Interviewer: The target is a four-helix bundle protein from Vibrio: MDFERLKVWQKSMLICERVHELFRGSNEFALKDQVFRSALSIPFNIAEGEERFSAKEAIRFLYIAKGSAGELLTQLILSHRLGIIETKDFTQLEASIREVSKMIAGLIRSKSGALR

The starting design is an antibody Fv: VH: EVQLVESGGDLVKPGGSLKLSCAASRFYFMFRPMSWVRQTPDKRLEWVATIMLKETDKYYPDSVKGRFTISRDNAKNTLYLQMSSLRSEDTAMYYCARNRSRVLAYWGQGTSVTVSS VL: DVVMTQTPLSLPVSLGDQASISCRSSQSLLGDDGNNYLHWYLQKPGQSPKVLMYKASNRASGVSDRFSGSGSGTDFTLKISRVEAEDLGVYFCSQQVSPPITFGAGTKLELK

Structure prediction before any mutation:
């Protein structure tokens, strides 16, 4: 399936857009850079996996994407504790990231089940 | 609609070098593997190179390995093919192609390379 | 390298005929995900190749249902139920199950 049609990829792109919107005015440049990198890594690795020559390799990239989701969540928890983002925005992003993480896990299981 | 426009094809002498470009638009270039495929005068198609999303992951057939280098500039949405040590058998129409789920789904119009003394 | 063998290399037809093109591979094209990574491209006169069929039996967007693909493993067939003038050109099969990507020699569909 083309990765642009995957709901998990689409939702991860929306997370990237929301993160850019929330941090665009922040002067915490080091944290902002880390957040942007972790956010982008999610859809990037989902797409990379879908373009590789085997389901086994695709699964490897999906695990990397799932790890990036966890890294992003940690960075957003810190950002919220530091007052950089408001509780409403953090709660919304947390829910989205956890949903994406669960969808990645489901996709890993689906591709693992298709292996002989 | 995906748009791929190749340029840089020319007449060169054996042993020469040439750099081809492919301008990409109307898709997320950074999220797609990109390929070069050539069509020789006898109309046969030969894959030349593929670069993955991770730009250090590059693949070549033995016929061009060590002589050709594929690269990408995601900021400019541009794919490149650096060719060196050119031979008469490299004479071909060179197509830029976008990979989609392990299919060469979109092809440009091509740029012509002639290697002749 | 996976060798792709197309037959016939030339296929003269009259408009309205059925046409059938064979593609055979030296190795199985079945991926570890259960899909056959065999694709068909059509190159019309004066044009670049365009994807016609992907993963053996799926038509690319905008392709007439007159085209159908079948086969699995090493033997694949492309069929045209009623040849129209727009179908004339060279048909290539190709595999992407493993690098290097390889192509058949092509089948020229042309008028008698």
């Amino acid at each position: 399936m083309d990765f642009e049609r995957l709901k998990v990829w689409q939702k991860s792109m929306l997370i990237c857009e929301r993160v850019h919107e929330l941090f665009r005015g922040s002067n915490e440049f080091a944290l902002k850079d880390q957040v942007f990198r972790s956010a982008l890594s999610i859809p990037f690795n989902i797409a990379e996996g879908e373009e590789r020559f085997s389901a086994k390799e695709a699964i490897r990239f999906l695990y990397i994407a799932k790890g990036s989701a966890g890294e992003l969540l940690t960075q957003l928890i810190l950002s919220h504790r530091l007052g950089i983002i408001e509780t409403k925005d953090f709660t919304q992003l947390e829910a989205s990231i956890r949903e994406v993480s669960k969808m990645i896990a489901g996709l890993i299981r689906s591709k693992s089940g298709a292996l002989r | 609609e995906v748009q791929l426009v190749e340029s840089g094809g020319d007449l060169v002498k054996p042993g020469g070098s040439l750099k081809l470009s492919c301008a990409a638009s109307r898709f997320y270039f950074m999220f797609r593997p990109m390929s070069w495929v050539r069509q020789t005068p006898d109309k046969r198609l030969e894959w030349v190179a593929t670069i993955m999303l991770k730009e250090t992951d590059k693949y070549y057939p033995d016929s061009v390995k060590g002589r050709f280098t594929i690269s990408r500039d995601n900021a400019k949405n541009t794919l490149y093919l650096q060719m060196s040590s050119l031979r008469s058998e490299d004479t071909a129409m060179y197509y830029c192609a976008r990979n989609r789920s392990r299919v060469l789904a979109y092809w440009g119009q091509g740029t012509s390379v002639t290697v002749s003394s | 390298d996976v060798v792709m063998t197309q037959t016939p290399l030339s296929l003269p037809v009259s408009l309205g005929d059925q046409a059938s093109i064979s593609c055979r591979s030296s190795q199985s094209l079945l991926g570890d995900d259960g899909n056959n990574y065999l694709h068909w491209y059509l190159q019309k006169p004066g044009q670049s190749p365009k994807v016609l069929m992907y993963k053996a039996s799926n038509r690319a967007s905008g392709v007439s249902d007159r085209f159908s693909g079948s086969g699995s493993g090493t033997d694949f067939t492309l069929k045209i139920s009623r040849v129209e003038a727009e179908d004339l050109g060279v048909y290539f099969c190709s595999q992407q199950v493993s690098p290097p990507i390889t192509f058949g020699a092509g089948t020229k569909l042309e008028l008698k």

How does it sit?

Designer: Mostly on its heavy chain, HC, with help from the light chain, LC, each numbered sequentially. HC Y28, M30 and F31 cover a hydrophobic patch including target W9, M13 and F44. HC R32 forms salt bridges with target D2, E4 and E51, while HC R102 and LC D32 hold the target's R52 to K56 stretch. All structures and binding outcomes here are computed, and none has been measured.

Interviewer: What do HC R32K and HC K54R do together?

Designer: Predicted binding is reduced, so the starting design remains the parent. HC K32 keeps the salt bridge to target E4 but loses D2 and E51. That may outweigh the new contacts of HC R54 with target F44, N45 and E48, though this variant cannot separate the mutations.

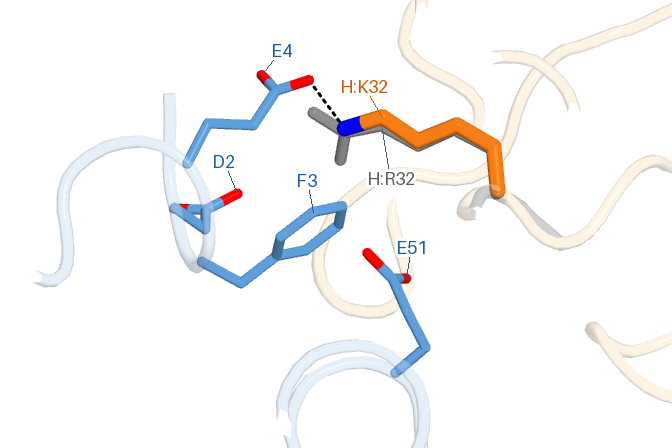
HC R32K near target D2, F3, E4 and E51, with the old side chain gray, the new one orange and target residues blue. These views use one predicted model apiece and draw its polar contacts as dashes; only those that persist from model to model count as bonds in the text.

Interviewer: What about HC L53P?

Designer: Predicted binding is essentially unchanged, and the parent stays. Leucine rests against target F44, A47, E48 and E51. Proline keeps only F44 and E48, suggesting that the other contacts are dispensable.

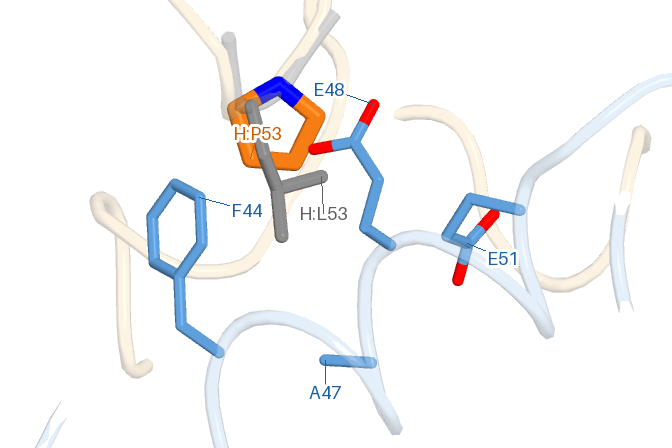
HC L53P beside target F44, A47, E48 and E51.

Interviewer: And HC L53F?

Designer: Predicted affinity falls sharply, so leucine stays. The variant cannot be placed reliably on the target, leaving no new contacts to compare. Perhaps a site that accepts leucine or proline has no room for an aromatic ring.

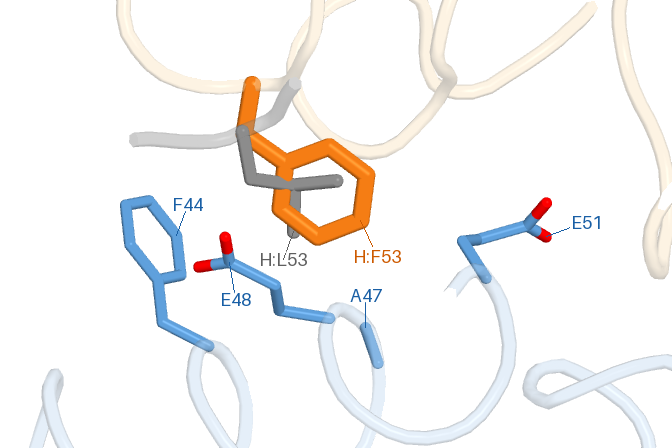
HC L53F with target F44, A47, E48 and E51.

Interviewer: How does LC D32S fare?

Designer: It is expected to be a weaker binder and is dropped. This CDR-L1 aspartate hydrogen-bonds to the backbone of target A55 and K56 and lies against S54, A55 and L115. Serine only grazes target A114, probably lacking the carboxylate's reach.

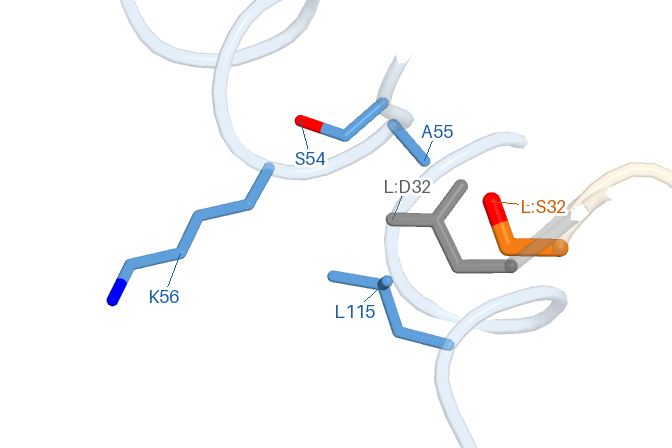
LC D32S near target S54, A55, K56 and L115.

Interviewer: What happens with LC Q96L?

Designer: Predicted binding is improved, and this becomes the parent. The contacts don't explain why: both side chains only brush target F53, and HC S101 loses its hydrogen bond to target M1, although HC R100 also stops crowding the like-charged target R5.

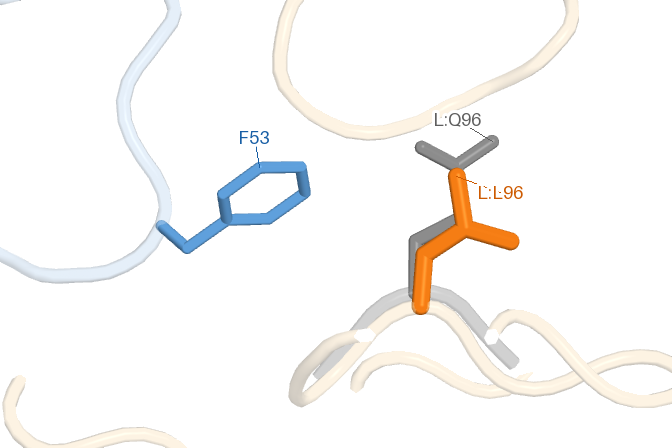
LC Q96L beside target F53.

Interviewer: And HC P33A, in CDR-H1?

Designer: Predicted affinity rises, so the mutation is kept. Alanine still touches target E51 and adds a hydrogen bond to it through its own backbone. Proline has no amide hydrogen to donate, which plausibly explains the gain. HC S101 also gains a bond to the backbone of target E50.

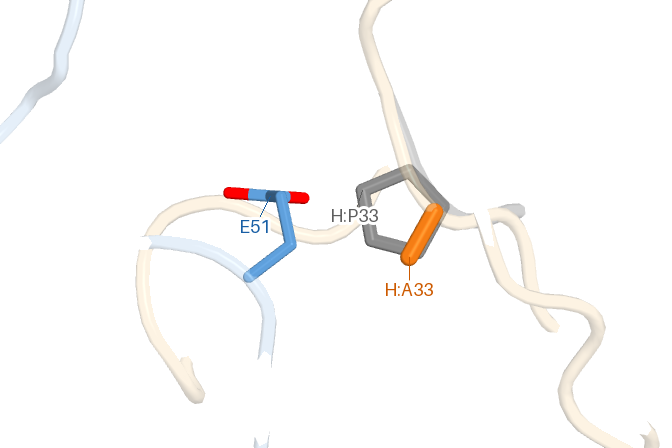
HC P33A beside target E51.

Interviewer: What about HC R102K with LC L30Q?

Designer: The pair is predicted to be harmful, and neither is kept. HC K102 still touches target F53 but loses the arginine's bond to that backbone and its packing against target R52. LC Q30 trades a backbone hydrogen bond to target R116 for simple packing. Either change could be responsible.

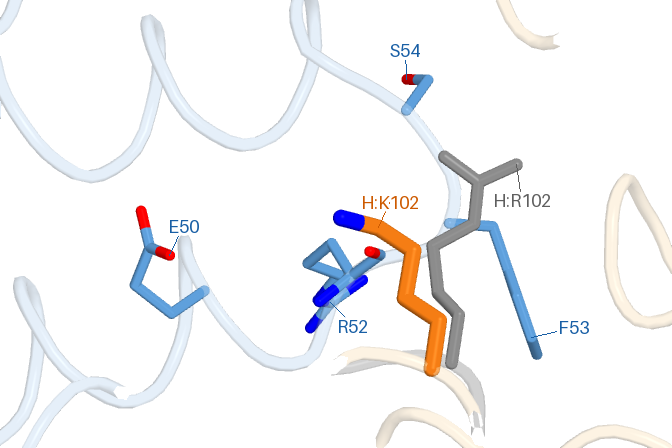
HC R102K among target E50, R52, F53 and S54.

Interviewer: And HC R102K alone?

Designer: It is predicted to bind much more weakly, so arginine stays. Here lysine keeps the bond to target F53, but contact with target R52 is again missing, and LC D32 loses its bond to target K56. Both variants suggest that arginine's broad, flat guanidinium matters beyond its charge.

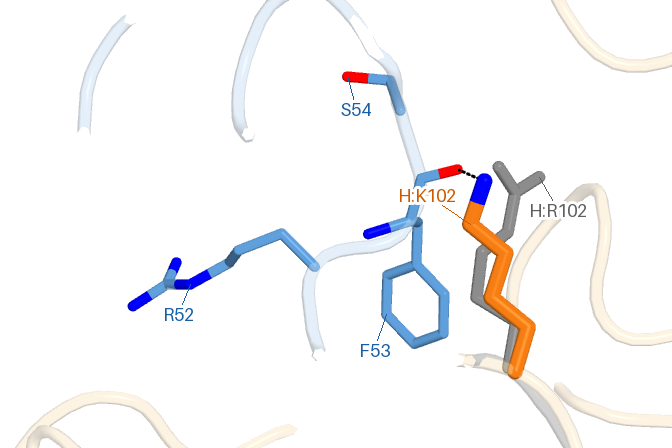
HC R102K near target R52, F53 and S54.

Interviewer: How do HC M52R and LC D33N do?

Designer: Predicted binding is greatly reduced, and the parent stands. Methionine lies against target E51 and R52. Arginine pairs with target E48 but brings positive charge near target R52, while HC A33 loses hold of target E51. Those are plausible costs, but LC N33, whose faint contacts shift to target F53, may contribute.

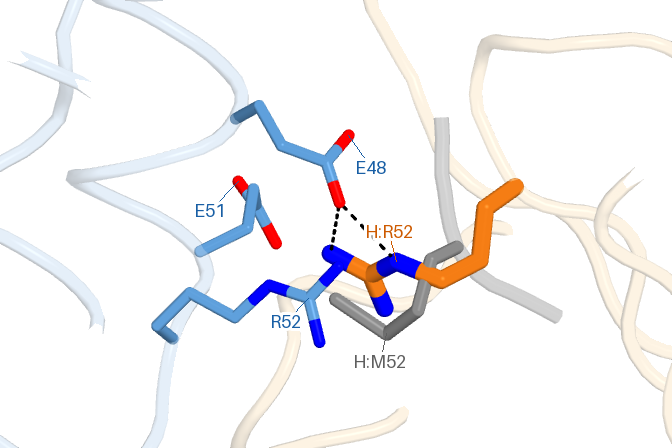
HC M52R near target E48, E51 and R52.

Interviewer: What about HC L53P combined with HC R100S?

Designer: This variant is predicted to bind more tightly and becomes the parent. HC S100 hydrogen-bonds to target D2, which the parent's arginine merely leans on. HC P53 touches target F44, E48 and E51, and HC M52 now reaches target F53. Proline alone makes little difference in the starting design, which points toward serine, but the parent has changed, so the combination may matter.

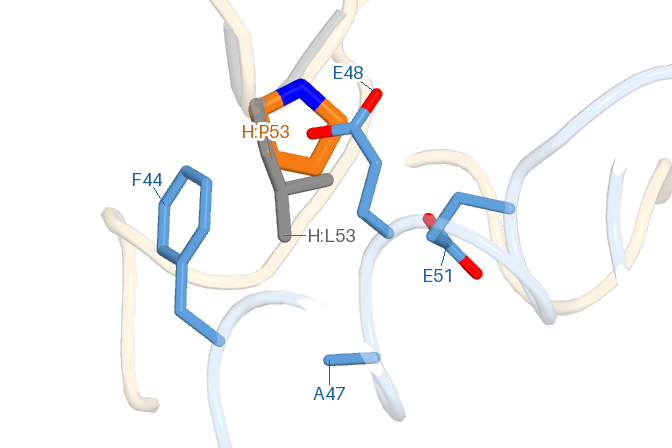
HC L53P against target F44, A47, E48 and E51.

Interviewer: What does HC K54W do?

Designer: Predicted affinity falls, so lysine stays. Tryptophan keeps the backbone bond to target E48 and adds packing on F44 and E48, and HC E55 gains contacts too. However, HC M30 and F31 lose target L40, and HC P53 loses target F44. The large ring may displace its neighbors from the hydrophobic patch.

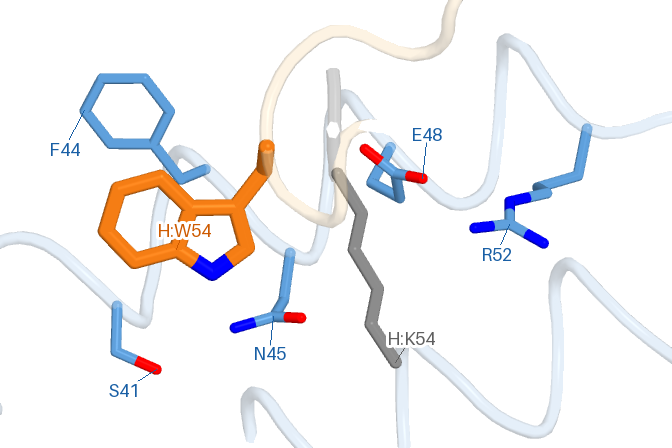
HC K54W near target S41, F44, N45, E48 and R52.

Interviewer: And HC N99P with LC V97P?

Designer: That is expected to be a far weaker binder and is set aside. Neither original residue makes much contact, yet HC S101 loses its backbone bond to target E51, and HC M52 and Y59 come away from target F53. One or both prolines may distort the CDR3 loops.

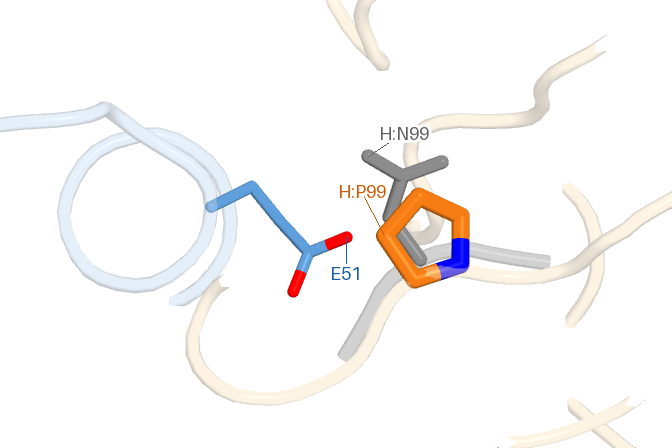
HC N99P beside target E51.

Interviewer: How about LC G34W?

Designer: It is predicted to be harmless but no help, so glycine stays. Where glycine skims target R116, tryptophan rests against it and hydrogen-bonds to the backbone of target A114. LC L30 also engages target R116. Contacts with this possibly mobile chain end seem to be worth little.

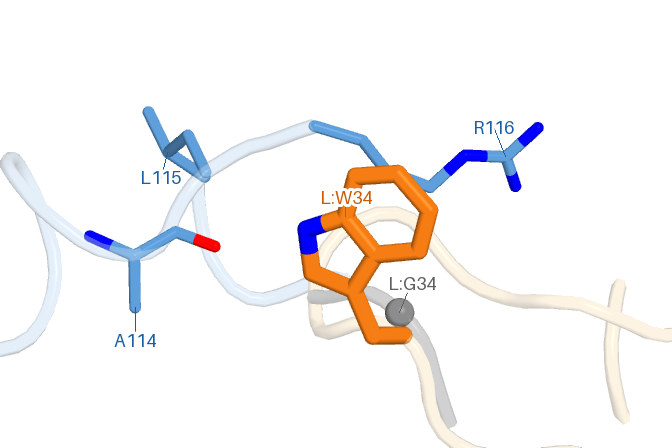
LC G34W near target A114, L115 and R116.

Interviewer: What happens with HC F31P?

Designer: The variant is predicted to bind more weakly and is discarded. Phenylalanine nestles among target F3, W9, M13, L40, F44 and A47, whereas proline reaches only F3. HC R32 also loses its salt bridge to target E51. The patch apparently needs a large hydrophobic side chain to cover it.

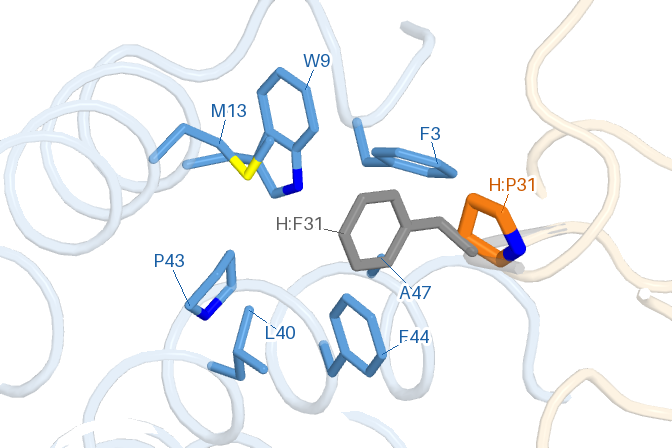
HC F31P among target F3, W9, M13, L40, P43, F44 and A47.

Interviewer: And HC Y28W?

Designer: Predicted affinity holds about level, and tyrosine stays. It touches target W9 and M13, while tryptophan touches only M13. This position seems to accept either ring.

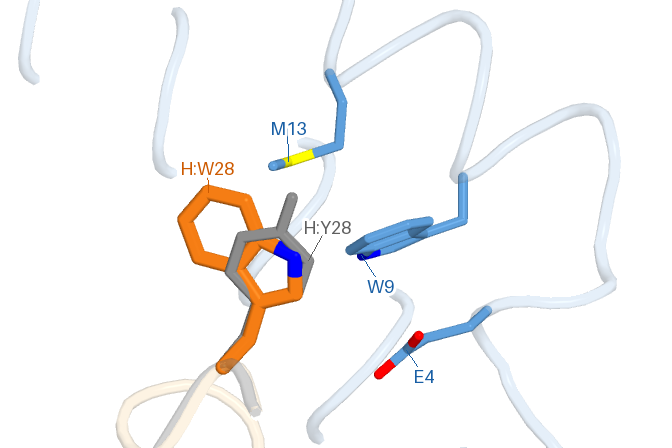
HC Y28W near target E4, W9 and M13.

Interviewer: What about HC Y59F?

Designer: Predicted binding is about the same, so the parent is retained. Tyrosine leans on target F53, and phenylalanine makes no consistent contact, suggesting that this interaction contributes little.

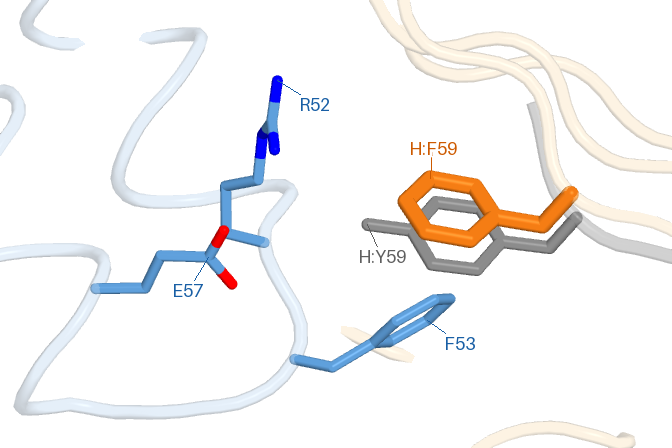
HC Y59F near target R52, F53 and E57.

Interviewer: Which design is best overall?

Designer: The one carrying HC P33A, HC L53P, HC R100S and LC Q96L. It is predicted to bind far more tightly than the start, with a confidently modelled interface.

Its sequence is: VH: EVQLVESGGDLVKPGGSLKLSCAASRFYFMFRAMSWVRQTPDKRLEWVATIMPKETDKYYPDSVKGRFTISRDNAKNTLYLQMSSLRSEDTAMYYCARNSSRVLAYWGQGTSVTVSS VL: DVVMTQTPLSLPVSLGDQASISCRSSQSLLGDDGNNYLHWYLQKPGQSPKVLMYKASNRASGVSDRFSGSGSGTDFTLKISRVEAEDLGVYFCSQLVSPPITFGAGTKLELK

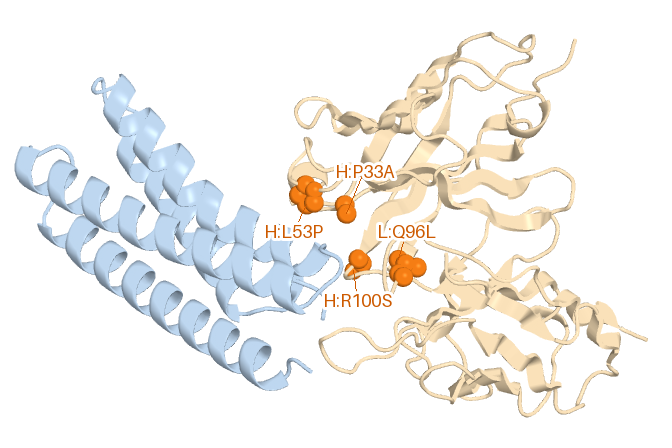
The final complex, with the target pale blue, the binder pale orange and side chains that differ from the start as orange spheres.

Interviewer: So what does this target want from a binder?

Designer: The predictions favor a large hydrophobic anchor, HC F31, on the helical patch around target W9 and F44. For the target's acidic D2, E4 and E51, they favor arginine at HC 32, a free backbone amide at HC 33 and, at least alongside HC P53, a small hydrogen-bonding residue at HC 100. Around the target's R52 and F53 loop, they favor arginine at HC 102, aspartate at LC 32 and probably an uncharged side chain at HC 52. Leucine is preferred at LC 96, for unclear reasons.

They argue against bulky aromatics at HC 53 and 54, proline at HC 31 or at HC 99 and LC 97 together, and treating lysine as interchangeable with arginine. Extra contacts at the rim bring little predicted benefit, so preserving the hydrophobic anchor and the hydrogen bonds around it comes first.